# Designing a minibinder against a Deinococci N-acetyltransferase

Target, an N-acetyltransferase from Deinococci: MIVEPKTSGALTHANTVSVRPARSEDVPLIFENIGYWASQGRMLVRPMQNIFENLRDFFVAEVMTDDGPRFAGNGALHILWGDIAEVRGLAVAPEVRSSGVGRALVEACEAEARRVGIPLLFAWTYEVGFFERCGFTLIDKTKDLHPRVWSECLRCPFYVGCNENGMVKPLHDVPRPRNLPEPPPAQLPPGII

Starting minibinder: RTPEEAEENYERRERRIREGYEKLIEEARKAGDEALEQFYREQYEEIMQINYQYHTEMIELLQ

Here is the predicted structure of the unmutated complex.
């Protein structure tokens, strides 16, 4: 089940995609890759300081070449509460022609969520079709969402008029935490409440 | 990705952020909502600091 359009001409049959936890030395490549997509209006900029401080959230995709592994993309799983985590910063390197890099990054995020016992994945995205092929389902932004999903949106310079879609994927094999404390309410601006 | 391109990208982001927050701040002021106006002014300052930090890190990387 391939969520990305196949590219022709530049692909090699032998390129294998692998995903691993990010290392400190990956941060300049993650920074530049996010920066490229930010220049295209597709993501928010992230200072290197933010990437370093959240390094354990990040995964790096690599494609194997005759010259060894080459950076192919990044993604992050950010734990929002004991029952929900967000797939963030999902970006395939613009020069990569291999299919399946984005899916491999999502799968790594899913595996990590399972490992730490999180039963629900969340994503804000414009790429609904891609995430649907990864098993995510569109949700209605106007309903009560988990209050922690708003954590970065309130700091977004495009907060007014933002058209990103909320999408979720339950991990049915992960039991719901028992005795989970209620999350803090979303901190909305004064006067909006 | 040259220093000149990075500077142009910074200026474009700065302008978009400024224009977005100027609109939000003016709407809050017209509504007489001083708390919301102050919230947007604080968010504007924070977002501009993040944008500037990203820019300085990008320039450093390009050297």
């Amino acid at each position: 089940m391939i969520v990305e359009p196949k590219t022709s001409g530049a692909l090699t049959h032998a390129n294998t995609v692998s995903v691993r936890p990010a290392r400190s030395e990956d941060v300049p490549l993650i920074f530049e890759n996010i920066g490229y997509w930010a220049s295209q209006g597709r993501m928010l900029v992230r200072p290197m300081q933010n990437i370093f401080e959240n390094l354990r959230d990040f995964f790096v995709a690599e494609v194997m070449t005759d010259d060894g592994p080459r950076f192919a993309g990044n993604g992050a799983l950010h734990i929002l509460w004991g029952d929900i985590a967000e797939v963030r910063g999902l970006a395939v390197a613009p020069e990569v022609r291999s299919s399946g890099v984005g899916r491999a990054l999502v799968e790594a995020c899913e595996a990590e969520a399972r490992r730490v016992g999180i039963p629900l994945l969340f994503a804000w995205t414009y790429e609904v079709g891609f995430f649907e092929r990864c098993g995510f389902t569109l949700i209605d932004k106007t309903k009560d969402l988990h209050p922690r999903v708003w954590s970065e949106c309130l700091r977004c310079p495009f907060y007014v008029g933002c058209n990103e879609n909320g999408m979720v994927k339950p991990l049915h094999d992960v039991p719901r935490p028992r005795n989970l404390p209620e999350p803090p309410p979303a901190q909305l601006p004064p006067g909006i409440i | 990705r040259t220093p000149e391109e990075a500077e142009e990208n910074y200026e474009r982001r700065e302008r978009r952020i400024r224009e977005g927050y100027e609109k939000l701040i003016e709407e809050a002021r017209k509504a007489g909502d001083e708390a919301l106006e102050q919230f947007y002014r604080e968010q504007y300052e924070e977002i501009m600091q993040i944008n500037y930090q990203y820019h300085t890190e990008m320039i450093e990387l390009l050297q």

None of these binders has been made or tested, so all structures and binding effects are computed predictions.

## Round 1: R1F/R16F

In the R1F/R16F variant, predicted recognition of the target is intact. Binder Arg1 only grazes target Glu32, whereas Phe1 lies against target Gly35 and Tyr36. At binder position 16, phenylalanine rests on target Phe158 just as arginine does. The extra aromatic surface brings no evident benefit, and the starting design remains the current lead.

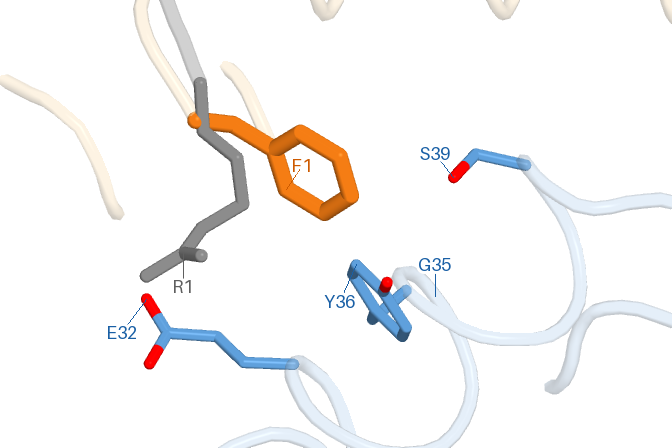
R1F near target Glu32, Gly35, Tyr36 and Ser39, with the old side chain gray, the new one orange and target residues blue. Each close-up shows one of several predicted models, with close polar atoms joined by dashes; the discussion ignores those that don't recur across predictions.

## Round 2: I47L/I50L/Y54W

Predicted binding strength for I47L/I50L/Y54W is lower than for the current lead. In the lead, binder Ile47 skims target Arg155, Ile50 sits on target Pro47, and Tyr54 covers target Phe31, Val45 and Pro47. The variant cannot be placed reliably, so its contacts are unknown. Tryptophan may crowd that patch, but the changes cannot be separated, and all are dropped.

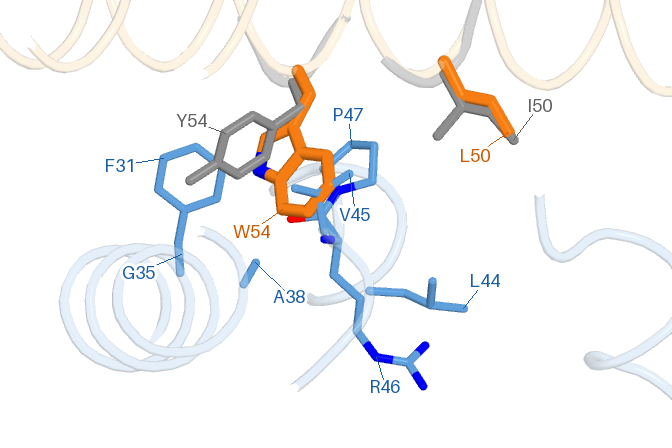
Y54W and I50L near target Phe31, Val45 and Pro47, overlaid on the earlier design's pose.

## Round 3: R16K/E57I

Carrying R16K/E57I, the binder is predicted to bind less well than the current lead, and is set aside. Binder Arg16 normally meets target Phe158, while Glu57 lies across target Phe31, Pro47 and Met48 and hydrogen-bonds to the Met48 backbone. Isoleucine's side chain cannot make that bond. This is a plausible cost, though no dependable pose emerges to confirm it.

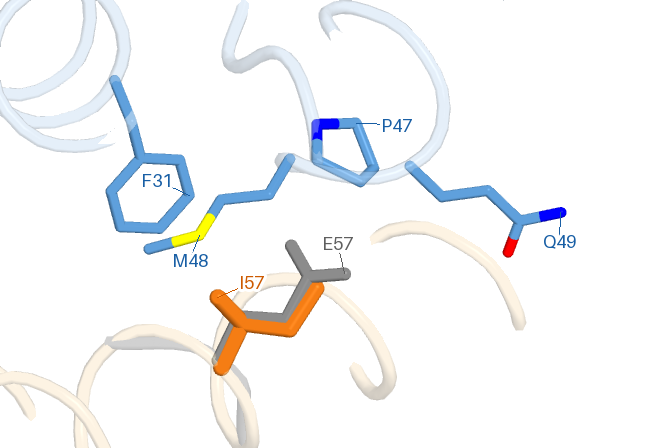
E57I near target Phe31, Pro47, Met48 and Gln49, overlaid on the earlier design's pose.

## Round 4: D33Q/F39V/Y54Q

In the D33Q/F39V/Y54Q variant, modelled recognition is poorer, so the lead stays. Binder Asp33 is peripheral, near target Gly191, but Phe39 contacts target Pro189 and Pro190, and Tyr54 covers the patch around target Phe31. Both aromatic rings go at once. With the variant's placement uncertain, the loss cannot be traced to either site.

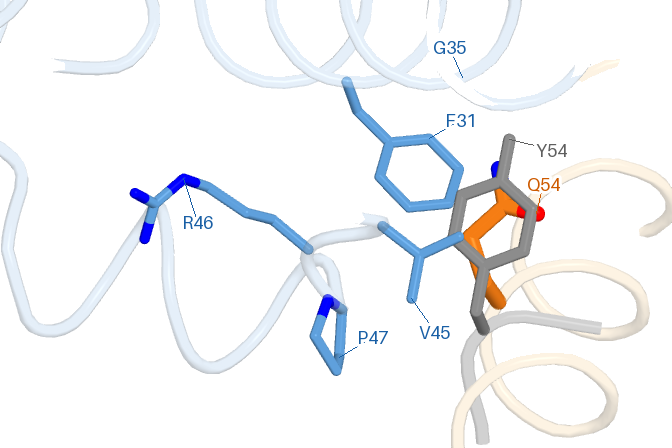
Y54Q near target Phe31, Gly35, Val45, Arg46 and Pro47.

## Round 5: F39I/I50L

Binding strength for F39I/I50L is computed to be level with the current lead, which is retained. Binder Leu50 takes over isoleucine's contact with target Pro47. Binder Ile39 keeps no consistent hold on the target, giving up phenylalanine's contacts with target Pro189 and Pro190. Those prolines therefore seem to contribute little, and I50L alone is an unlikely explanation for round 2.

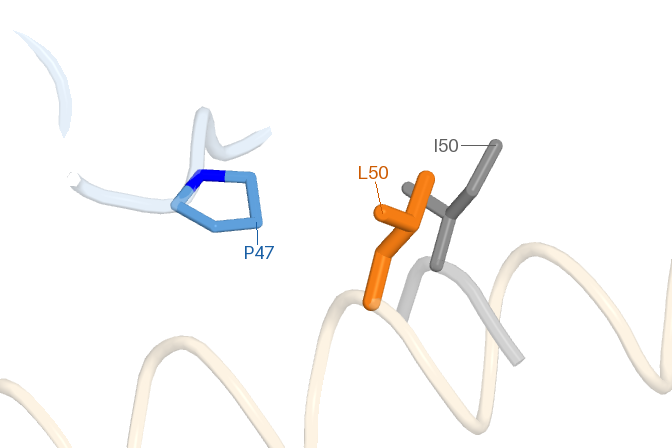
I50L beside target Pro47.

## Round 6: L24S/L36I/F39H

With L24S/L36I/F39H, expected binding is essentially unchanged, and the lead stands. Binder Ser24 still reaches target Val160 despite being smaller than leucine. Binder position 36 shifts from target Pro189 and Ile192 to Gly191, and His39 keeps the contact with target Pro189 but not Pro190. The target's C-terminal tail appears to accept quite different partners.

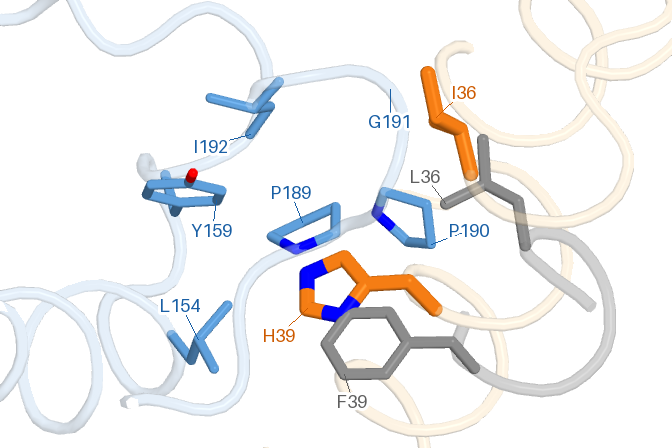
F39H and L36I near target Pro189, Pro190, Gly191 and Ile192.

## Round 7: R12L/L36F/Y54F

In the R12L/L36F/Y54F variant, predicted recognition holds steady, and nothing is carried forward. Binder Leu12 loses arginine's faint contact with target Ser39, and Phe36 lets go of the target's tail. Binder Phe54 stays on target Phe31 and Val45, exchanging Pro47 for Gly35. The tyrosine hydroxyl seems dispensable, as makes sense on a largely nonpolar surface.

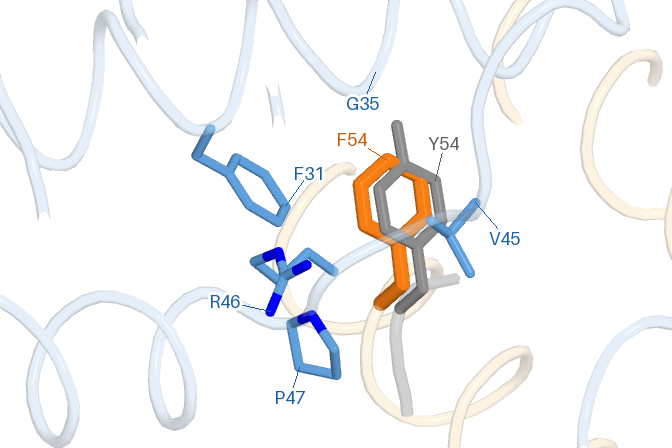
Y54F near target Phe31, Gly35, Val45, Arg46 and Pro47.

## Round 8: R12S/Q53H/Y54I

Modelled binding strength for R12S/Q53H/Y54I falls below that of the current lead, which stays. Binder Arg12 has little contact to lose, but Gln53 rests on target Pro47 and hydrogen-bonds to target Gln49, next to Tyr54 on the Phe31 patch. Reshaping these neighbours together may spoil the fit, although the model offers no trustworthy arrangement to inspect.

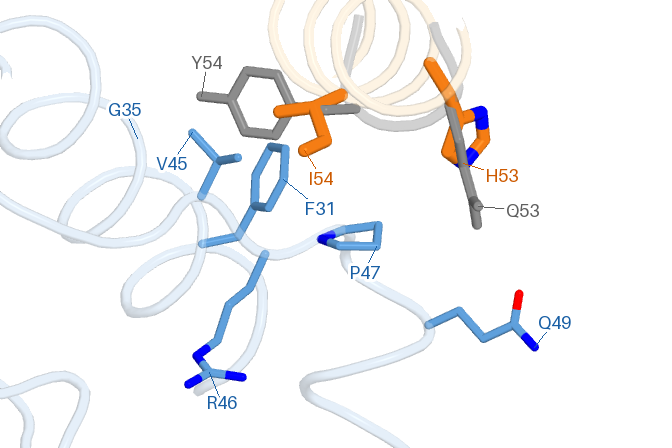
Y54I and Q53H near target Phe31, Val45, Pro47 and Gln49.

## Round 9: L24I/Q43Y/Q53N

Carrying L24I/Q43Y/Q53N, the binder is impaired in predicted binding, and the changes are discarded. In the lead, binder Leu24 meets target Val160, and Gln43 brushes target Leu154 and Arg155. Tyrosine could be too bulky there, or the shorter Asn53 could fall short of target Gln49. Both ideas remain guesses because the variant's pose is unresolved.

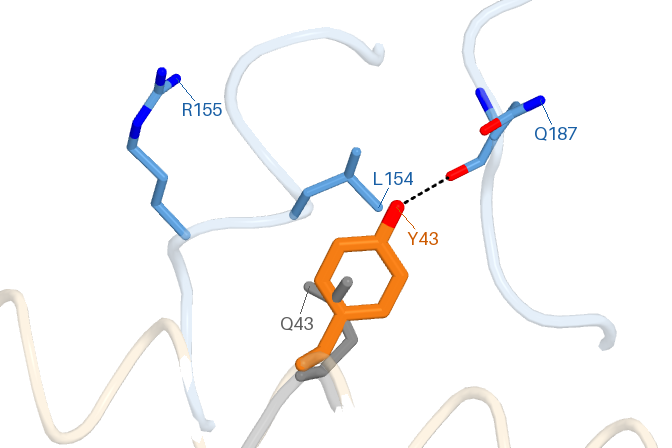
Q43Y near target Leu154, Arg155 and Gln187.

## Round 10: Y21W/F39M/L61S

In the Y21W/F39M/L61S variant, computed recognition is preserved, leaving the lead in place. Binder Trp21 only skirts target Leu154, Cys156 and Pro157, where tyrosine sits against Pro157. Binder Met39 retains target Pro189, while Ser61 gives up most of leucine's contact with target Phe31 and Glu32. New contacts from binder Tyr40 to target Pro189 and binder Gln53 to target Gln49 may compensate.

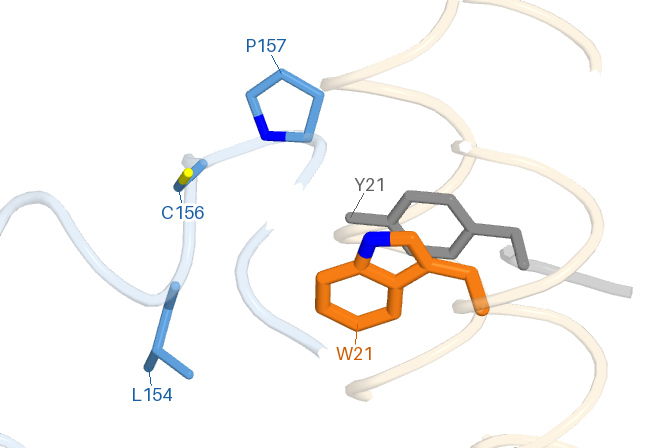
Y21W near target Leu154, Cys156 and Pro157.

## Round 11: Y21K/Q53M/E57M

Binding for Y21K/Q53M/E57M is predicted to be weaker than for the current lead, so the variant is dropped. Binder Lys21 replaces the ring on target Pro157. Methionines at binder positions 53 and 57 could supply nonpolar contact, but not the original hydrogen bonds to target Gln49 and the Met48 backbone. Those bonds may fix the helix in place, though this variant's placement is too doubtful to tell.

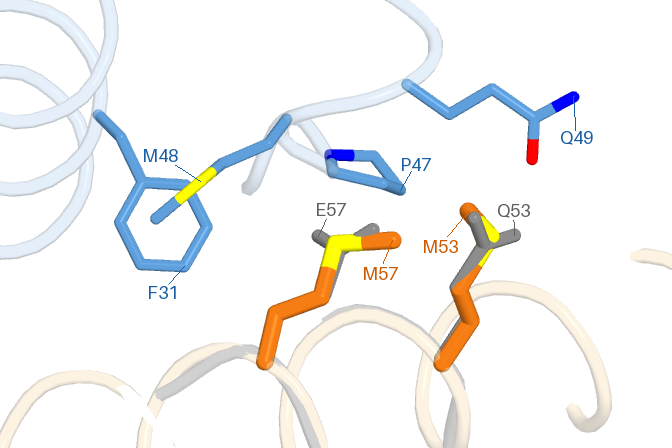
E57M and Q53M near target Phe31, Pro47, Met48 and Gln49, overlaid on the earlier design's pose.

## Round 12: Q43V/I47R

With Q43V/I47R, expected binding is impaired, and the lead is kept. Both original binder residues sit at the edge of target Arg155. Valine removes a hydrogen-bonding side chain, and arginine brings a positive charge close to another. Either might disfavor this loop, but no reliable complex is available to distinguish them.

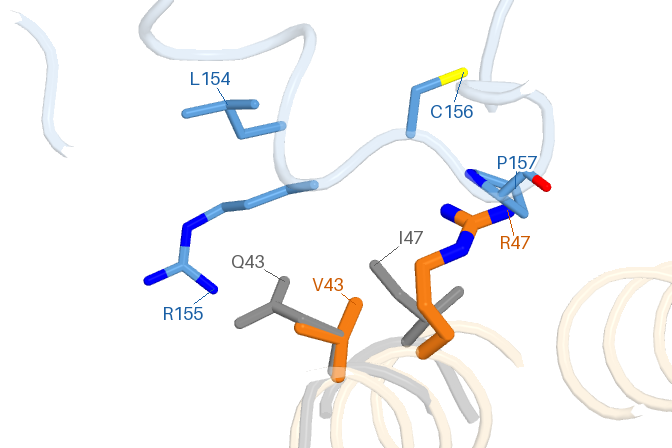
I47R and Q43V near target Leu154, Arg155, Cys156 and Pro157, overlaid on the earlier design's pose.

## Round 13: R1S/R16K/E57R

In the R1S/R16K/E57R variant, predicted recognition is poorer, and it goes no further. Binder Arg1 has only a marginal contact with target Glu32, whereas reversing the charge at binder position 57 probably disrupts the bond to the target's Met48 backbone. The pose is again uncertain, and R16K, shared with round 3, could also contribute.

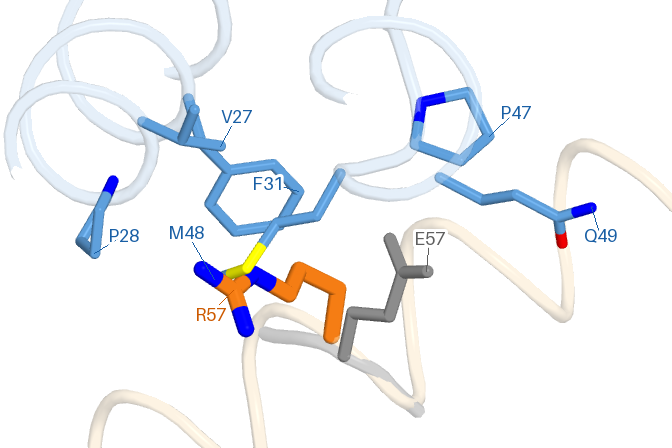
E57R near target Phe31, Pro47, Met48 and Gln49, overlaid on the earlier design's pose.

## Round 14: N9A/Q53N/Y54W

Computed binding strength for N9A/Q53N/Y54W is below that of the current lead, which remains the starting design. Binder Asn9 hardly reaches target Ser39. The other changes disturb the binder residues over target Pro47, and each has already appeared in a variant predicted to bind less well. That makes them the likelier causes, though no credible pose shows how.

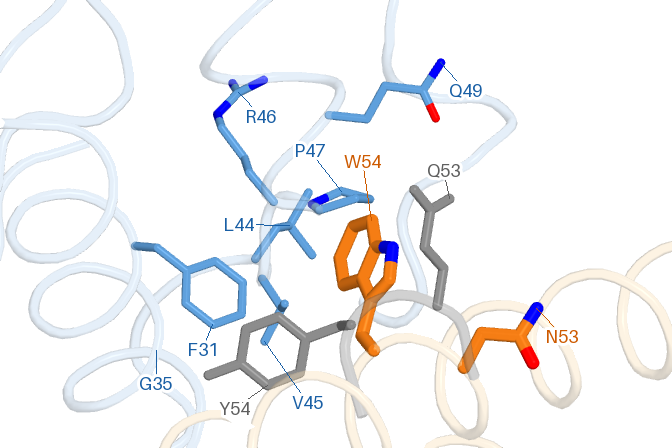
Y54W and Q53N near target Phe31, Val45, Pro47 and Gln49.

## Round 15: R1M/R13F/I47P

Carrying R1M/R13F/I47P, the binder is unchanged in predicted binding and does not replace the lead. Binder Phe13 keeps arginine's contact with target Val45 and adds Ala38, so a ring fits here. Binder Met1 merely grazes target Ser39, and Pro47 of the binder makes no lasting contact. Proline usually strains a helix, and the contacts do not explain its tolerance.

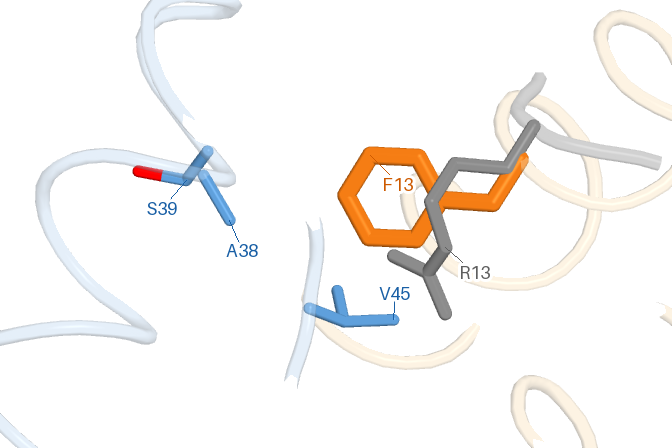
R13F near target Ala38, Ser39 and Val45.

## Round 16: R13Y/Y21S/Q43N

In the R13Y/Y21S/Q43N variant, predicted recognition is better, and it becomes the current lead. Where arginine meets only target Val45, binder Tyr13 also covers Ala38 and hydrogen-bonds to the backbone of Ala38 and Ser39, presumably through the hydroxyl that phenylalanine lacks. Binder Asn43 turns glutamine's glancing contact into hydrogen bonds with the backbone and side chain of target Arg155.

Binder Ser21 largely releases target Pro157, which binder Leu24 now contacts, and binder Arg12 gains a bond to the target's Ser39 backbone. The new polar contacts plausibly help, but no change is isolated.

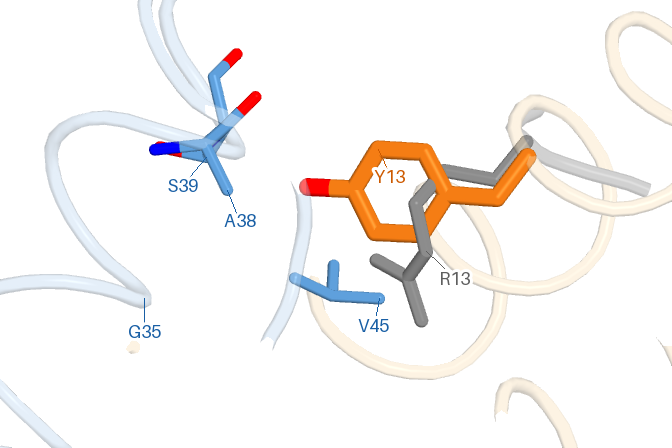
R13Y near target Gly35, Ala38, Ser39 and Val45.

## Round 17: I17L/I47W/M58R

Modelled binding strength for I17L/I47W/M58R is higher than for the current lead, so these changes are added. Binder Ile47 touches target Pro157; Trp47 spans Leu44 and Pro157 and hydrogen-bonds to the Arg155 backbone. An indole suits such a spot, combining a broad nonpolar face with an NH donor. Binder Leu17 extends isoleucine's Pro157 contact to target Phe158, and Arg58 stays on target Phe31 as methionine does.

Binder Tyr13 moves its hydrogen bonding to the target's Val45 backbone, binder Arg12 loses its bond, and binder Arg16 gains one to the target's Ala38 backbone. The benefit may be shared across this rearrangement.

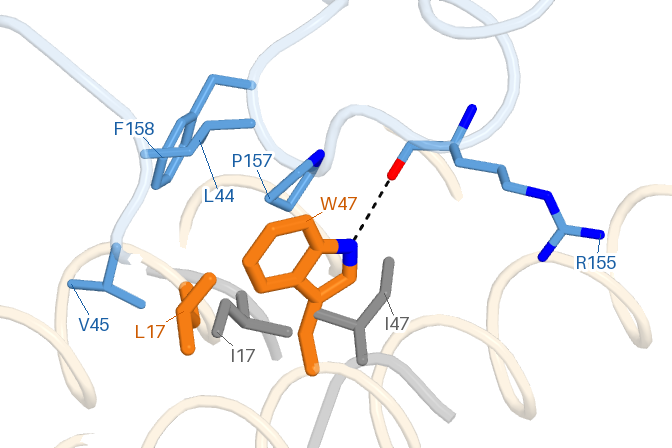
I47W and I17L near target Leu44, Val45, Arg155, Pro157 and Phe158.

## Round 18: L24N/Y54T

With L24N/Y54T, the binder is improved in predicted binding and takes over as the lead. Binder Leu24 lies against target Pro157, Tyr159 and Val160, whereas Asn24 hydrogen-bonds to the backbone of Cys156, Pro157 and Val160. An amide can both donate and accept, which suits an exposed loop. Binder Ser21 also gains a backbone-to-backbone bond with target Pro157, and binder Tyr40 bonds to the target's Leu154 backbone.

Binder Thr54 keeps target Phe31 and Val45 while losing Gly35, so a ring is not essential in this setting. Whether threonine helps or is simply tolerated is unknown.

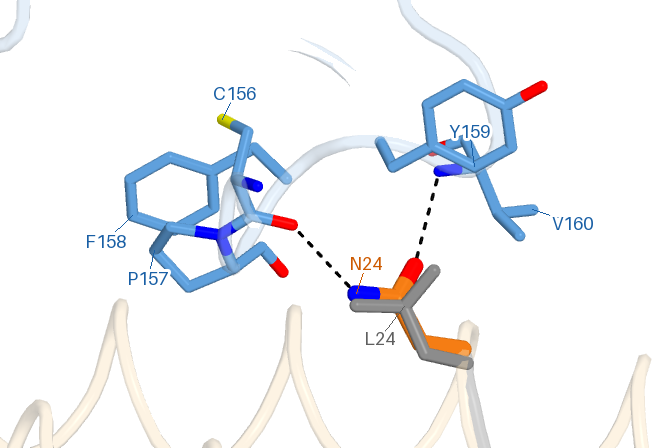
L24N near target Cys156, Pro157, Phe158, Tyr159 and Val160.

## What this target wants from a binder

The best design combines R13Y/Y21S/Q43N, I17L/I47W/M58R and L24N/Y54T. It is predicted to bind far better than the starting design, with a confidently modelled interface.

Final sequence: RTPEEAEENYERYERRLREGSEKNIEEARKAGDEALEQFYRENYEEWMQINYQTHTERIELLQ

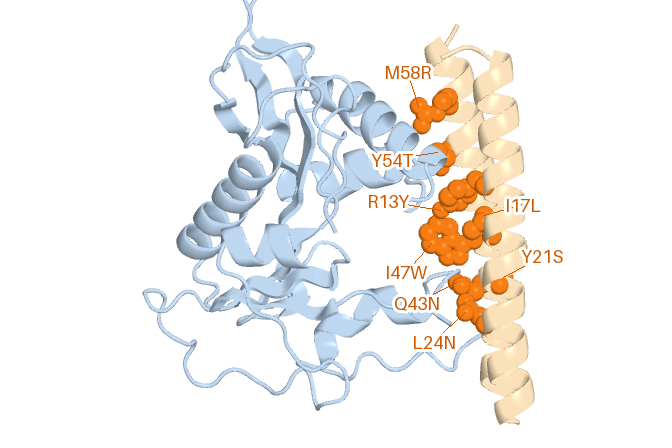
The whole final complex, with the target pale blue, the binder pale orange and side chains that differ from the start as orange spheres.

The predictions favor a binder that hydrogen-bonds to the target's exposed backbone while covering nearby nonpolar side chains. Along the target loop from Leu154 to Val160, that means short amides at binder positions 24 and 43, leucine at 17 and tryptophan at 47, with room for a small serine at 21. Binder Tyr13 supplies the same mix of packing and hydrogen bonding at target Val45. These changes arrived in groups, so their individual worth is inferred.

At target Phe31 and Pro47 to Gln49, the predictions favor keeping binder Gln53 and Glu57, which pair surface contact with hydrogen bonds. Every variant replacing either fares worse, though always alongside other changes. Binder position 50 accepts isoleucine or leucine. Position 54 covers target Phe31 and Val45 with tyrosine, phenylalanine or threonine, while tryptophan, glutamine and isoleucine appear only in variants with poorer predicted binding.

The same caution applies to binder lysine at 16 or 21, isoleucine at 24, tyrosine or valine at 43, and leucine or arginine at 47. Changes at the binder's N-terminus, or at positions 36 and 39 facing the target's proline-rich tail, show no predicted gain.